Mutating a nanobody against Tigger transposable element-derived protein 7

The target is Tigger transposable element-derived protein 7 from Pleocyemata, possibly a single domain of it: MKLRYLSLEDKLKVLERVDSGATMQMVCIEFGVKPSTFYDIKKNRDKIRQQHLLDNGNSKVRKNFKILQSL

The starting binder is a nanobody, numbered sequentially along its chain: QVQLVESGGGLVQAGGSLRLSCAASGRTFSDLDFAWFRQAPGKEREFVAAVDTSGGTNYADSVKGRFTISRDNAKNTVFLQMNSLKPEDTAVYYCAAIEFGPDGDSHSFLMYWGQGTQVTVSS

Folding the sequences together gives this model.
């Protein structure tokens, strides 16, 4: 059994499943995550969706953001 | 502890059907959720289907409409009926049993795995 780290895309899929009525248990089984991770994703849905908008621009946006932070 | 034994795998032509079985022992079957996962060579294990203690089901998009998970509490057995099989369904199929912690412990669950059964779909 391998530990799995959720990507931003996976977190968005979790939120989609919740919006469609999936239970915590079904999400945990499908994505291989602990209940605590599921509830953290739900709690932070606005933050996750905002991060998606920033990352949806592409890897170029990420590089520019990293450069600005170092200044 | 939960012990799981899968069976029913084999070689089948595209468009064909197979029924996988998963016999469970060691814990009260009716208290567990069950799932099927699969792993093709060189790929990560992926979710296929799950059934909860109330008979509720969930399916991966790639198998929805073709595969059916079910459970028989009297026989302590979980099934995966696979219809309209495609070469891309070729994989080792694993049965999993899931035990969630008490209602007040939302931070844990345990997964138990079988050793897997090979399904090969020829074109």
């Amino acid at each position: 059994m391998k530990l799995r780290y959720l990507s931003l895309e996976d977190k968005l899929k979790v939120l989609e499943r919740v919006d469609s009525g999936a239970t915590m248990q079904m999400v945990c089984i499908e994505f291989g995550v602990k209940p605590s991770t599921f509830y953290d994703i739900k709690k932070n849905r606005d933050k996750i969706r905002q991060q998606h908008l920033l990352d949806n621009g592409n890897s170029k946006v990420r590089k520019n953001f990293k450069i600005l932070q170092s200044l | 502890q939960v012990q799981l034994v899968e069976s029913g795998g084999g070689l089948v032509q595209a468009g064909g059907s197979l029924r996988l079985s998963c016999a469970a022992s060691g814990r009260t079957f009716s208290d567990l959720d069950f799932a099927w996962f699969r792993q093709a060579p060189g790929k990560e294990r992926e979710f296929v289907a799950a059934v909860d203690t109330s008979g509720g089901t969930n399916y991966a998009d790639s198998v929805k409409g073709r595969f059916t998970i079910s459970r028989d509490n009297a026989k302590n057995t979980v099934f995966l009926q696979m219809n309209s099989l495609k070469p891309e369904d070729t994989a080792v199929y694993y049965c999993a049993a899931i035990e969630f912690g008490p209602d007040g412990d939302s931070h844990s669950f345990l997964m138990y795995w079988g050793q897997g059964t090979q399904v090969t779909v020829s074109s």

Every structure and binding effect described here is a computational prediction, not a measurement.

Trial 1. The incumbent, the best design so far, is the starting nanobody. Its CDR2 residue Asn58 lies against target Met26 and hydrogen-bonds to target Glu30. Does Asn58Ala make a better binder?

Prediction: No, a much poorer one. No reliable pose emerges. Alanine cannot make the side-chain hydrogen bond, and this particular design may have little grip to spare.

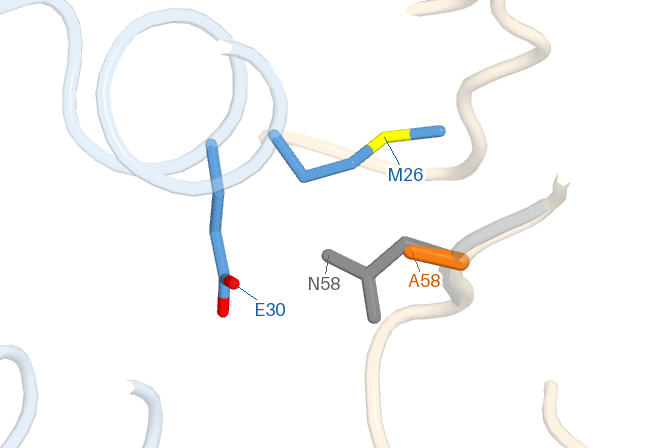
Asn58Ala overlaid on the earlier pose near target Met26 and Glu30, with the old side chain gray, the new one orange and target residues blue. These views use one predicted model apiece and draw its polar contacts as dashes; the text goes by what most predictions agree on, which may be fewer bonds.

Trial 2. Binder Ala35, in CDR1, grazes target Ile29, while Phe100, in CDR3, rests on target Gln25, Cys28, Ile29 and Pro35. Is Ala35Gly/Phe100Tyr a help, a hindrance or neither?

Prediction: A major hindrance. The variant cannot be placed with confidence. Glycine may loosen the binder, or tyrosine's hydroxyl may suit the mostly nonpolar patch poorly; the pair cannot tell us which.

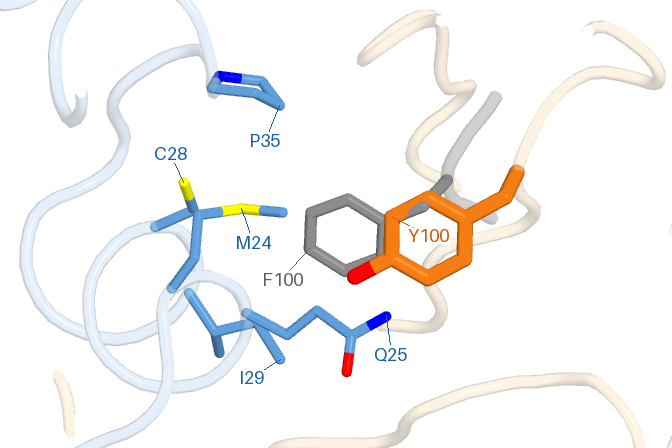
Phe100Tyr overlaid on the earlier pose beside target Met24, Gln25, Cys28, Ile29 and Pro35.

Trial 3. Binder Ile98, in CDR3, shares target Ile29 with Phe100. Which way does affinity move with Ile98Leu/Phe100Leu?

Prediction: Sharply downward. There is no dependable pose to inspect. Both positions remain hydrophobic, which suggests that shape matters too.

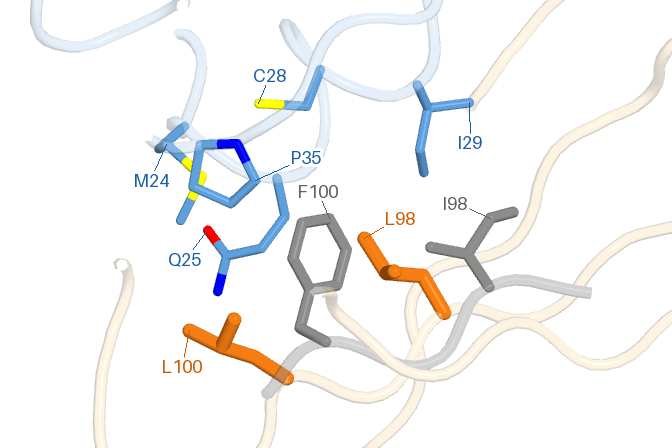
Ile98Leu/Phe100Leu with target Met24, Gln25, Cys28, Ile29 and Pro35.

Trial 4. Binder Asp33, in CDR1, sits against target Ile29. Does Asp33Tyr make a better binder than the incumbent?

Prediction: Yes, a far better one. Tyr33 covers target Gln25 and Met26 as well as Ile29, although binder Trp113 loses touch with target Met1. A broad ring probably suits this greasy helical surface better than a short, charged carboxylate. This variant becomes the incumbent.

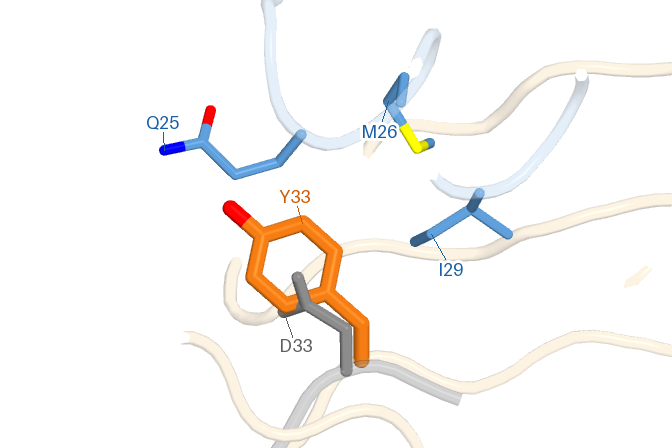
Asp33Tyr with target Gln25, Met26 and Ile29.

Trial 5. Binder Phe100 now lies on target Gln25, Cys28 and Ile29, and Ser106, also in CDR3, makes a backbone hydrogen bond with the backbone of target Ser36. What is the verdict on Phe100Leu/Ser106Phe?

Prediction: A serious hindrance. The pose shifts, Leu100 keeps only target Gln25, and binder Asn58 leaves target Met26. Phe106 gives up the backbone bond and meets target Met24 and Pro35. A ring there apparently does not make up for the lost contacts.

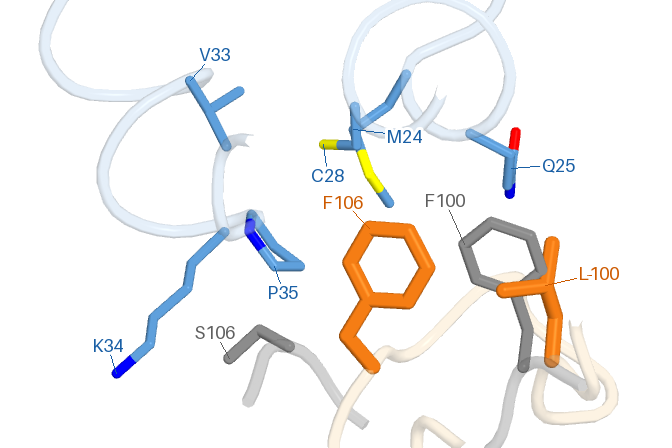
Phe100Leu/Ser106Phe, with the old binder overlaid on the new pose, near target Met24, Gln25, Cys28, Val33, Lys34 and Pro35.

Trial 6. Phe100Ala removes the binder's ring from target Gln25, Cys28 and Ile29. In which direction does affinity go?

Prediction: Steeply downward. No trustworthy pose is found. With only one mutation involved, this points to Phe100 as an anchor whose space a methyl group cannot fill.

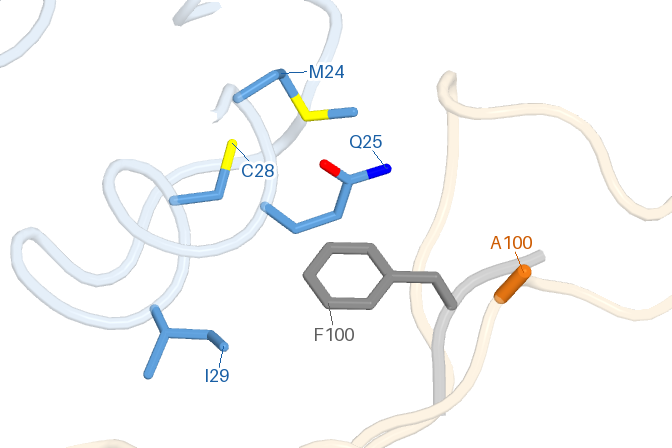
Phe100Ala with target Met24, Gln25, Cys28 and Ile29.

Trial 7. Ile98Met/Phe100Met puts flexible chains at two binder positions that both touch target Ile29. Is the result a better binder?

Prediction: No, it is far poorer. Met98 spreads over target Gln25, Cys28 and Ile29, while Met100 lies on target Met24, Gln25 and Pro35. Binder Ala35 and Met111 pick up target Ile29, but binder Tyr33 and Phe47 lose it, and binder Asn58 loses target Met26. The rearranged packing seems a poor substitute for the fit of the rings.

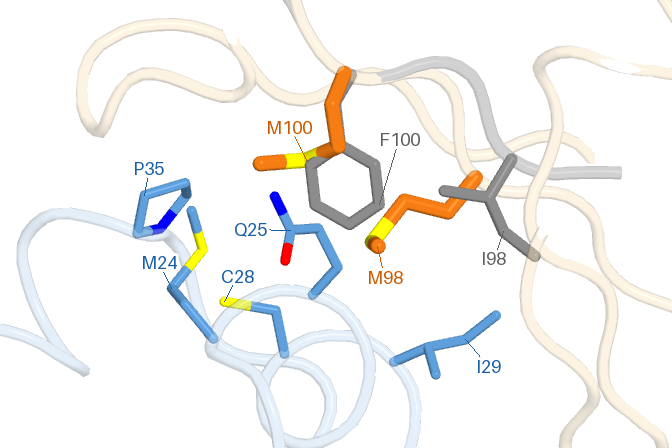
Ile98Met/Phe100Met with target Met24, Gln25, Cys28, Ile29 and Pro35.

Trial 8. Binder Tyr59, in CDR2, has no lasting contact with the target, and Ser108, in CDR3, only brushes target Pro35. Does Tyr59Ala/Ser108Arg help, hinder or do neither?

Prediction: It helps. Ala59 stays clear of the target, and Arg108 likewise just brushes Pro35. Elsewhere, binder Phe100 gains target Met24 and binder Phe109 gains target Ile29, while binder Asn58 loses target Met26 and binder Asp61 loses its salt bridge to target Arg17. The benefit may be indirect, through the way CDR3 settles, and neither mutation can be credited alone. Both carry forward in the new incumbent.

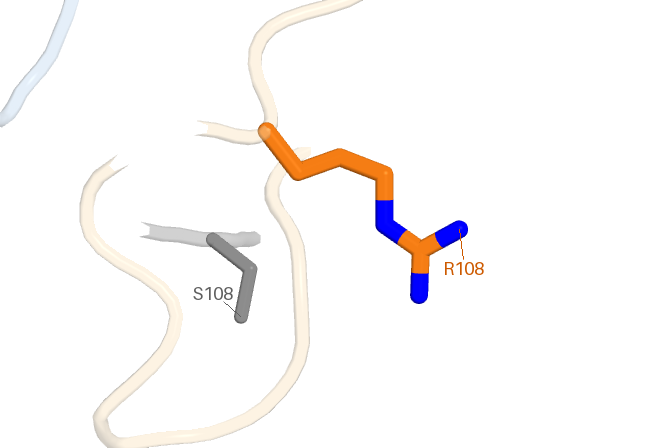
Ser108Arg, with no target residue near enough to be drawn.

Trial 9. Binder Phe109, in CDR3, contacts target Cys28, Ile29, Val33, Lys34 and Pro35. Where does Phe109Met take the affinity?

Prediction: Upward. Met109 keeps target Cys28, Ile29 and Pro35 but releases Val33 and Lys34. Binder Phe100 loses target Met24, and the backbone bond from binder Ser106 to target Ser36 disappears. These losses do not explain the gain, though a flexible nonpolar chain may fit more comfortably than a rigid ring here. Met109 joins the incumbent.

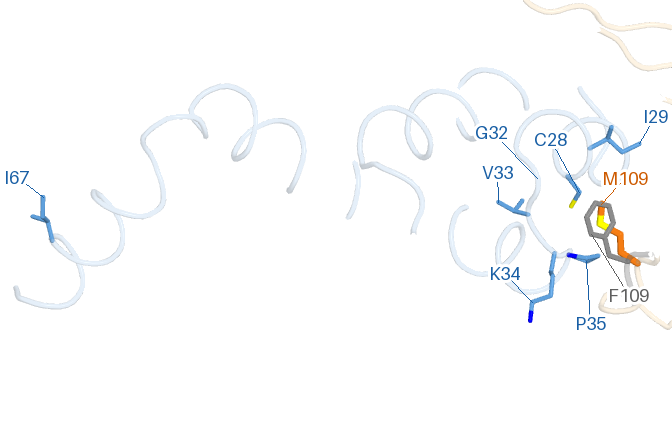
Phe109Met with target Cys28, Ile29, Gly32, Val33, Lys34, Pro35 and Ile67.

Trial 10. In this incumbent, Phe100 rests on target Gln25, Cys28, Ile29 and Pro35. Is the Phe100Glu version a better binder?

Prediction: No, a much weaker one. The pose moves, and Glu100 retains only target Gln25, to which it hydrogen-bonds. Binder Met109 also reaches that glutamine. The polar bond probably cannot repay the loss of nonpolar packing.

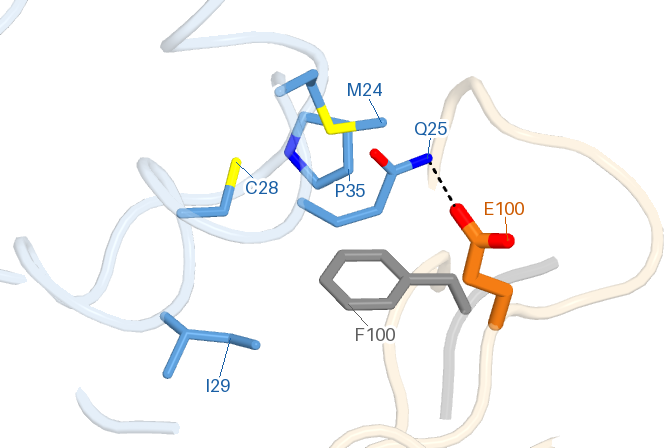
Phe100Glu with target Met24, Gln25, Cys28, Ile29 and Pro35.

Trial 11. Binder Asn58 still hydrogen-bonds to target Glu30. Is Asn58Lys a help, a hindrance or neither?

Prediction: Neither, really. Lys58 lies against target Glu30 without the hydrogen bond and comes near the like charge of target Arg17, while binder His107 gains target Tyr39. Attraction and repulsion may cancel, or the position may matter little in this design. The incumbent keeps Asn58.

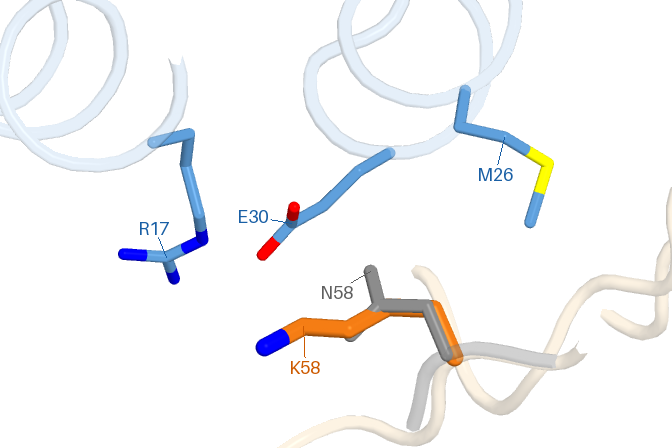
Asn58Lys with target Arg17, Met26 and Glu30.

Trial 12. Phe100Leu, this time alone, replaces the binder ring that spans target Gln25, Cys28, Ile29 and Pro35. Which way does affinity move?

Prediction: Far downward. Leu100 touches only target Gln25. Being hydrophobic is evidently not enough, and the site seems to need the reach and flat face of phenylalanine. This mutation could account for the losses in trials 3 and 5, though it does not clear its partners there.

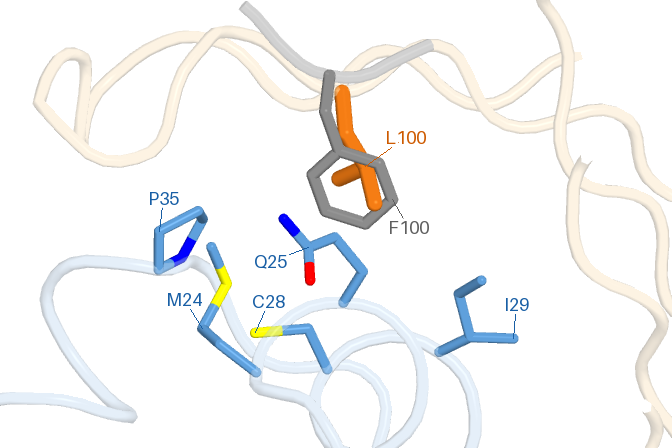
Phe100Leu with target Met24, Gln25, Cys28, Ile29 and Pro35.

Trial 13. Binder Tyr33 covers target Gln25, Met26 and Ile29. Does restoring the starting residue with Tyr33Asp give a better binder?

Prediction: No, a poorer one. Asp33 holds only target Ile29, although binder His107 gains target Tyr39. This mirrors trial 4 with a smaller effect, and suggests that the ring's wider coverage still counts after the intervening mutations.

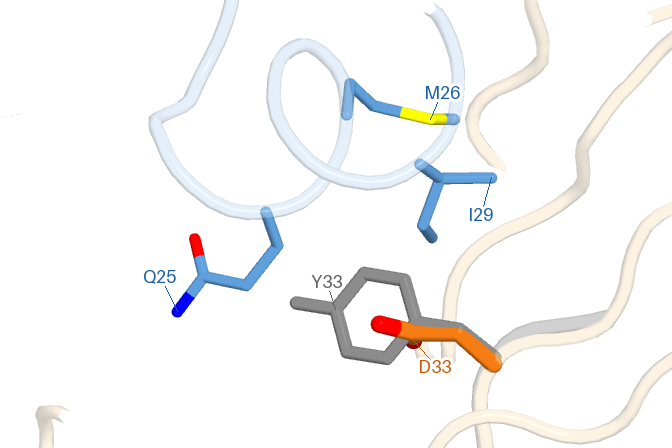
Tyr33Asp with target Gln25, Met26 and Ile29.

Trial 14. Asn58Ala, now made in the current incumbent, removes the binder side chain that hydrogen-bonds to target Glu30. What is the verdict?

Prediction: Neither help nor hindrance. Ala58 merely skims target Met26. The mutation that was so costly in trial 1 is tolerated, perhaps because the improved interface no longer depends on this residue. A mutation's effect can change with the design around it. The incumbent stands.

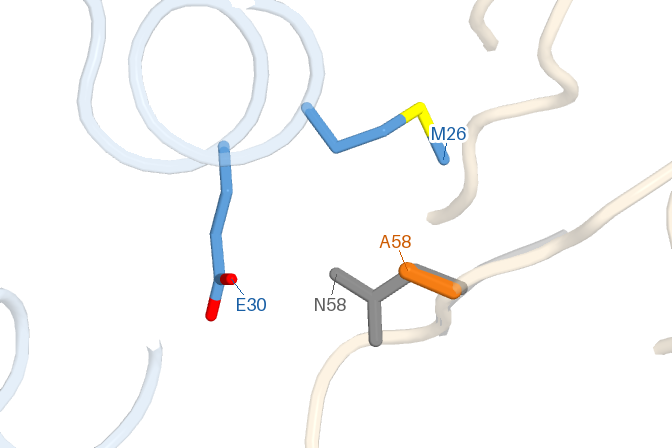
Asn58Ala with target Met26 and Glu30.

Trial 15. Binder Ser106 now has only faint contact with target Met24, Pro35 and Tyr39. In which direction does Ser106Asn move the affinity?

Prediction: Nowhere; it stays about the same. Asn106 makes no consistent contact with the target. Exchanging small polar residues at the rim probably leaves the main packing alone. Ser106 is kept.

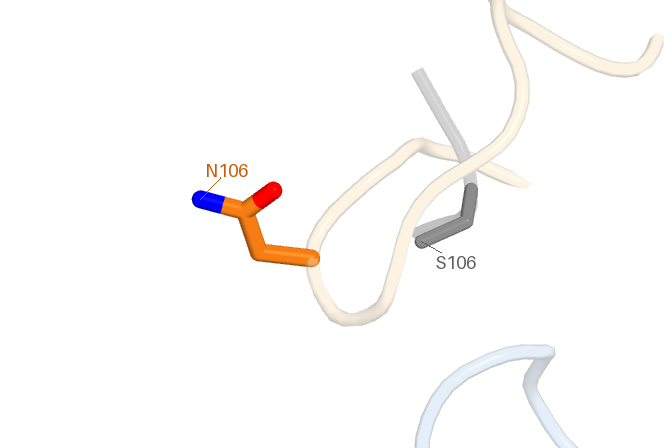
Ser106Asn, with the old binder overlaid on the new pose and no target residue near enough to be drawn.

Trial 16. Binder Tyr33 lies across target Gln25, Met26 and Ile29, and nearby Ala35 just reaches that isoleucine. Does Tyr33Arg/Ala35Phe make a better binder?

Prediction: No, a far poorer one. No credible pose results. Arginine brings charge to a largely nonpolar surface, and phenylalanine may crowd the space beside target Ile29. Either or both could be responsible.

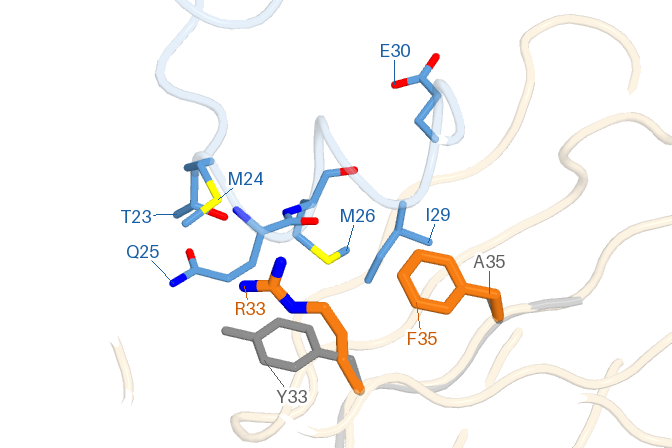
Tyr33Arg/Ala35Phe overlaid on the earlier pose near target Thr23, Met24, Gln25, Met26, Ile29 and Glu30.

Trial 17. Binder Ala35 touches target Ile29 lightly, and binder Ile98 packs against it. Does Ala35Leu/Ile98Leu help, hinder or do neither?

Prediction: It hinders greatly. The variant finds no convincing placement. Extra bulk at position 35 or altered branching at 98 may spoil the fit around target Ile29, but the two are not separated.

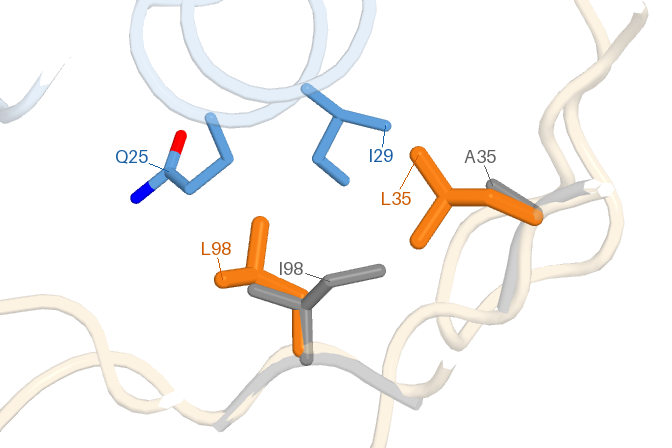
Ala35Leu/Ile98Leu overlaid on the earlier pose near target Gln25 and Ile29.

The best design overall is the incumbent from trial 9, carrying Asp33Tyr/Tyr59Ala/Ser108Arg/Phe109Met. It is predicted to bind far better than the start, with moderate confidence in the modelled interface.

Its sequence is: QVQLVESGGGLVQAGGSLRLSCAASGRTFSDLYFAWFRQAPGKEREFVAAVDTSGGTNAADSVKGRFTISRDNAKNTVFLQMNSLKPEDTAVYYCAAIEFGPDGDSHRMLMYWGQGTQVTVSS

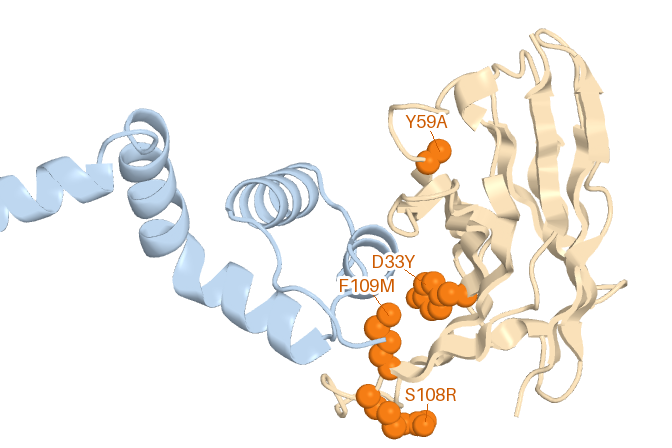
The whole final complex, with the target pale blue, the binder pale orange and side chains that differ from the start as orange spheres.

The predictions favor a close, largely nonpolar fit around the target helix from Gln25 to Glu30 and the nearby Pro35. Target Ile29 is the hub, met by binder Tyr33, Phe47, Ile98, Phe100 and Met109. Binder position 100 wants phenylalanine, position 33 does better with tyrosine's ring than with aspartate, and position 109 prefers flexible methionine to phenylalanine. Ala59 and Arg108 are favored as a pair, for unclear reasons.

Around this core, binder Ala50 rests on target Met26, binder Glu44 forms a salt bridge with target Arg4, and binder Asn58 hydrogen-bonds to target Glu30. In the improved design, position 58 also accepts alanine or lysine, and position 106 accepts asparagine.

The predictions argue against smaller or charged replacements for binder Phe100 and against returning aspartate to position 33. Binder Ala35 and Ile98 are safest left alone, since every variant that altered them fared much worse, though neither was ever mutated on its own.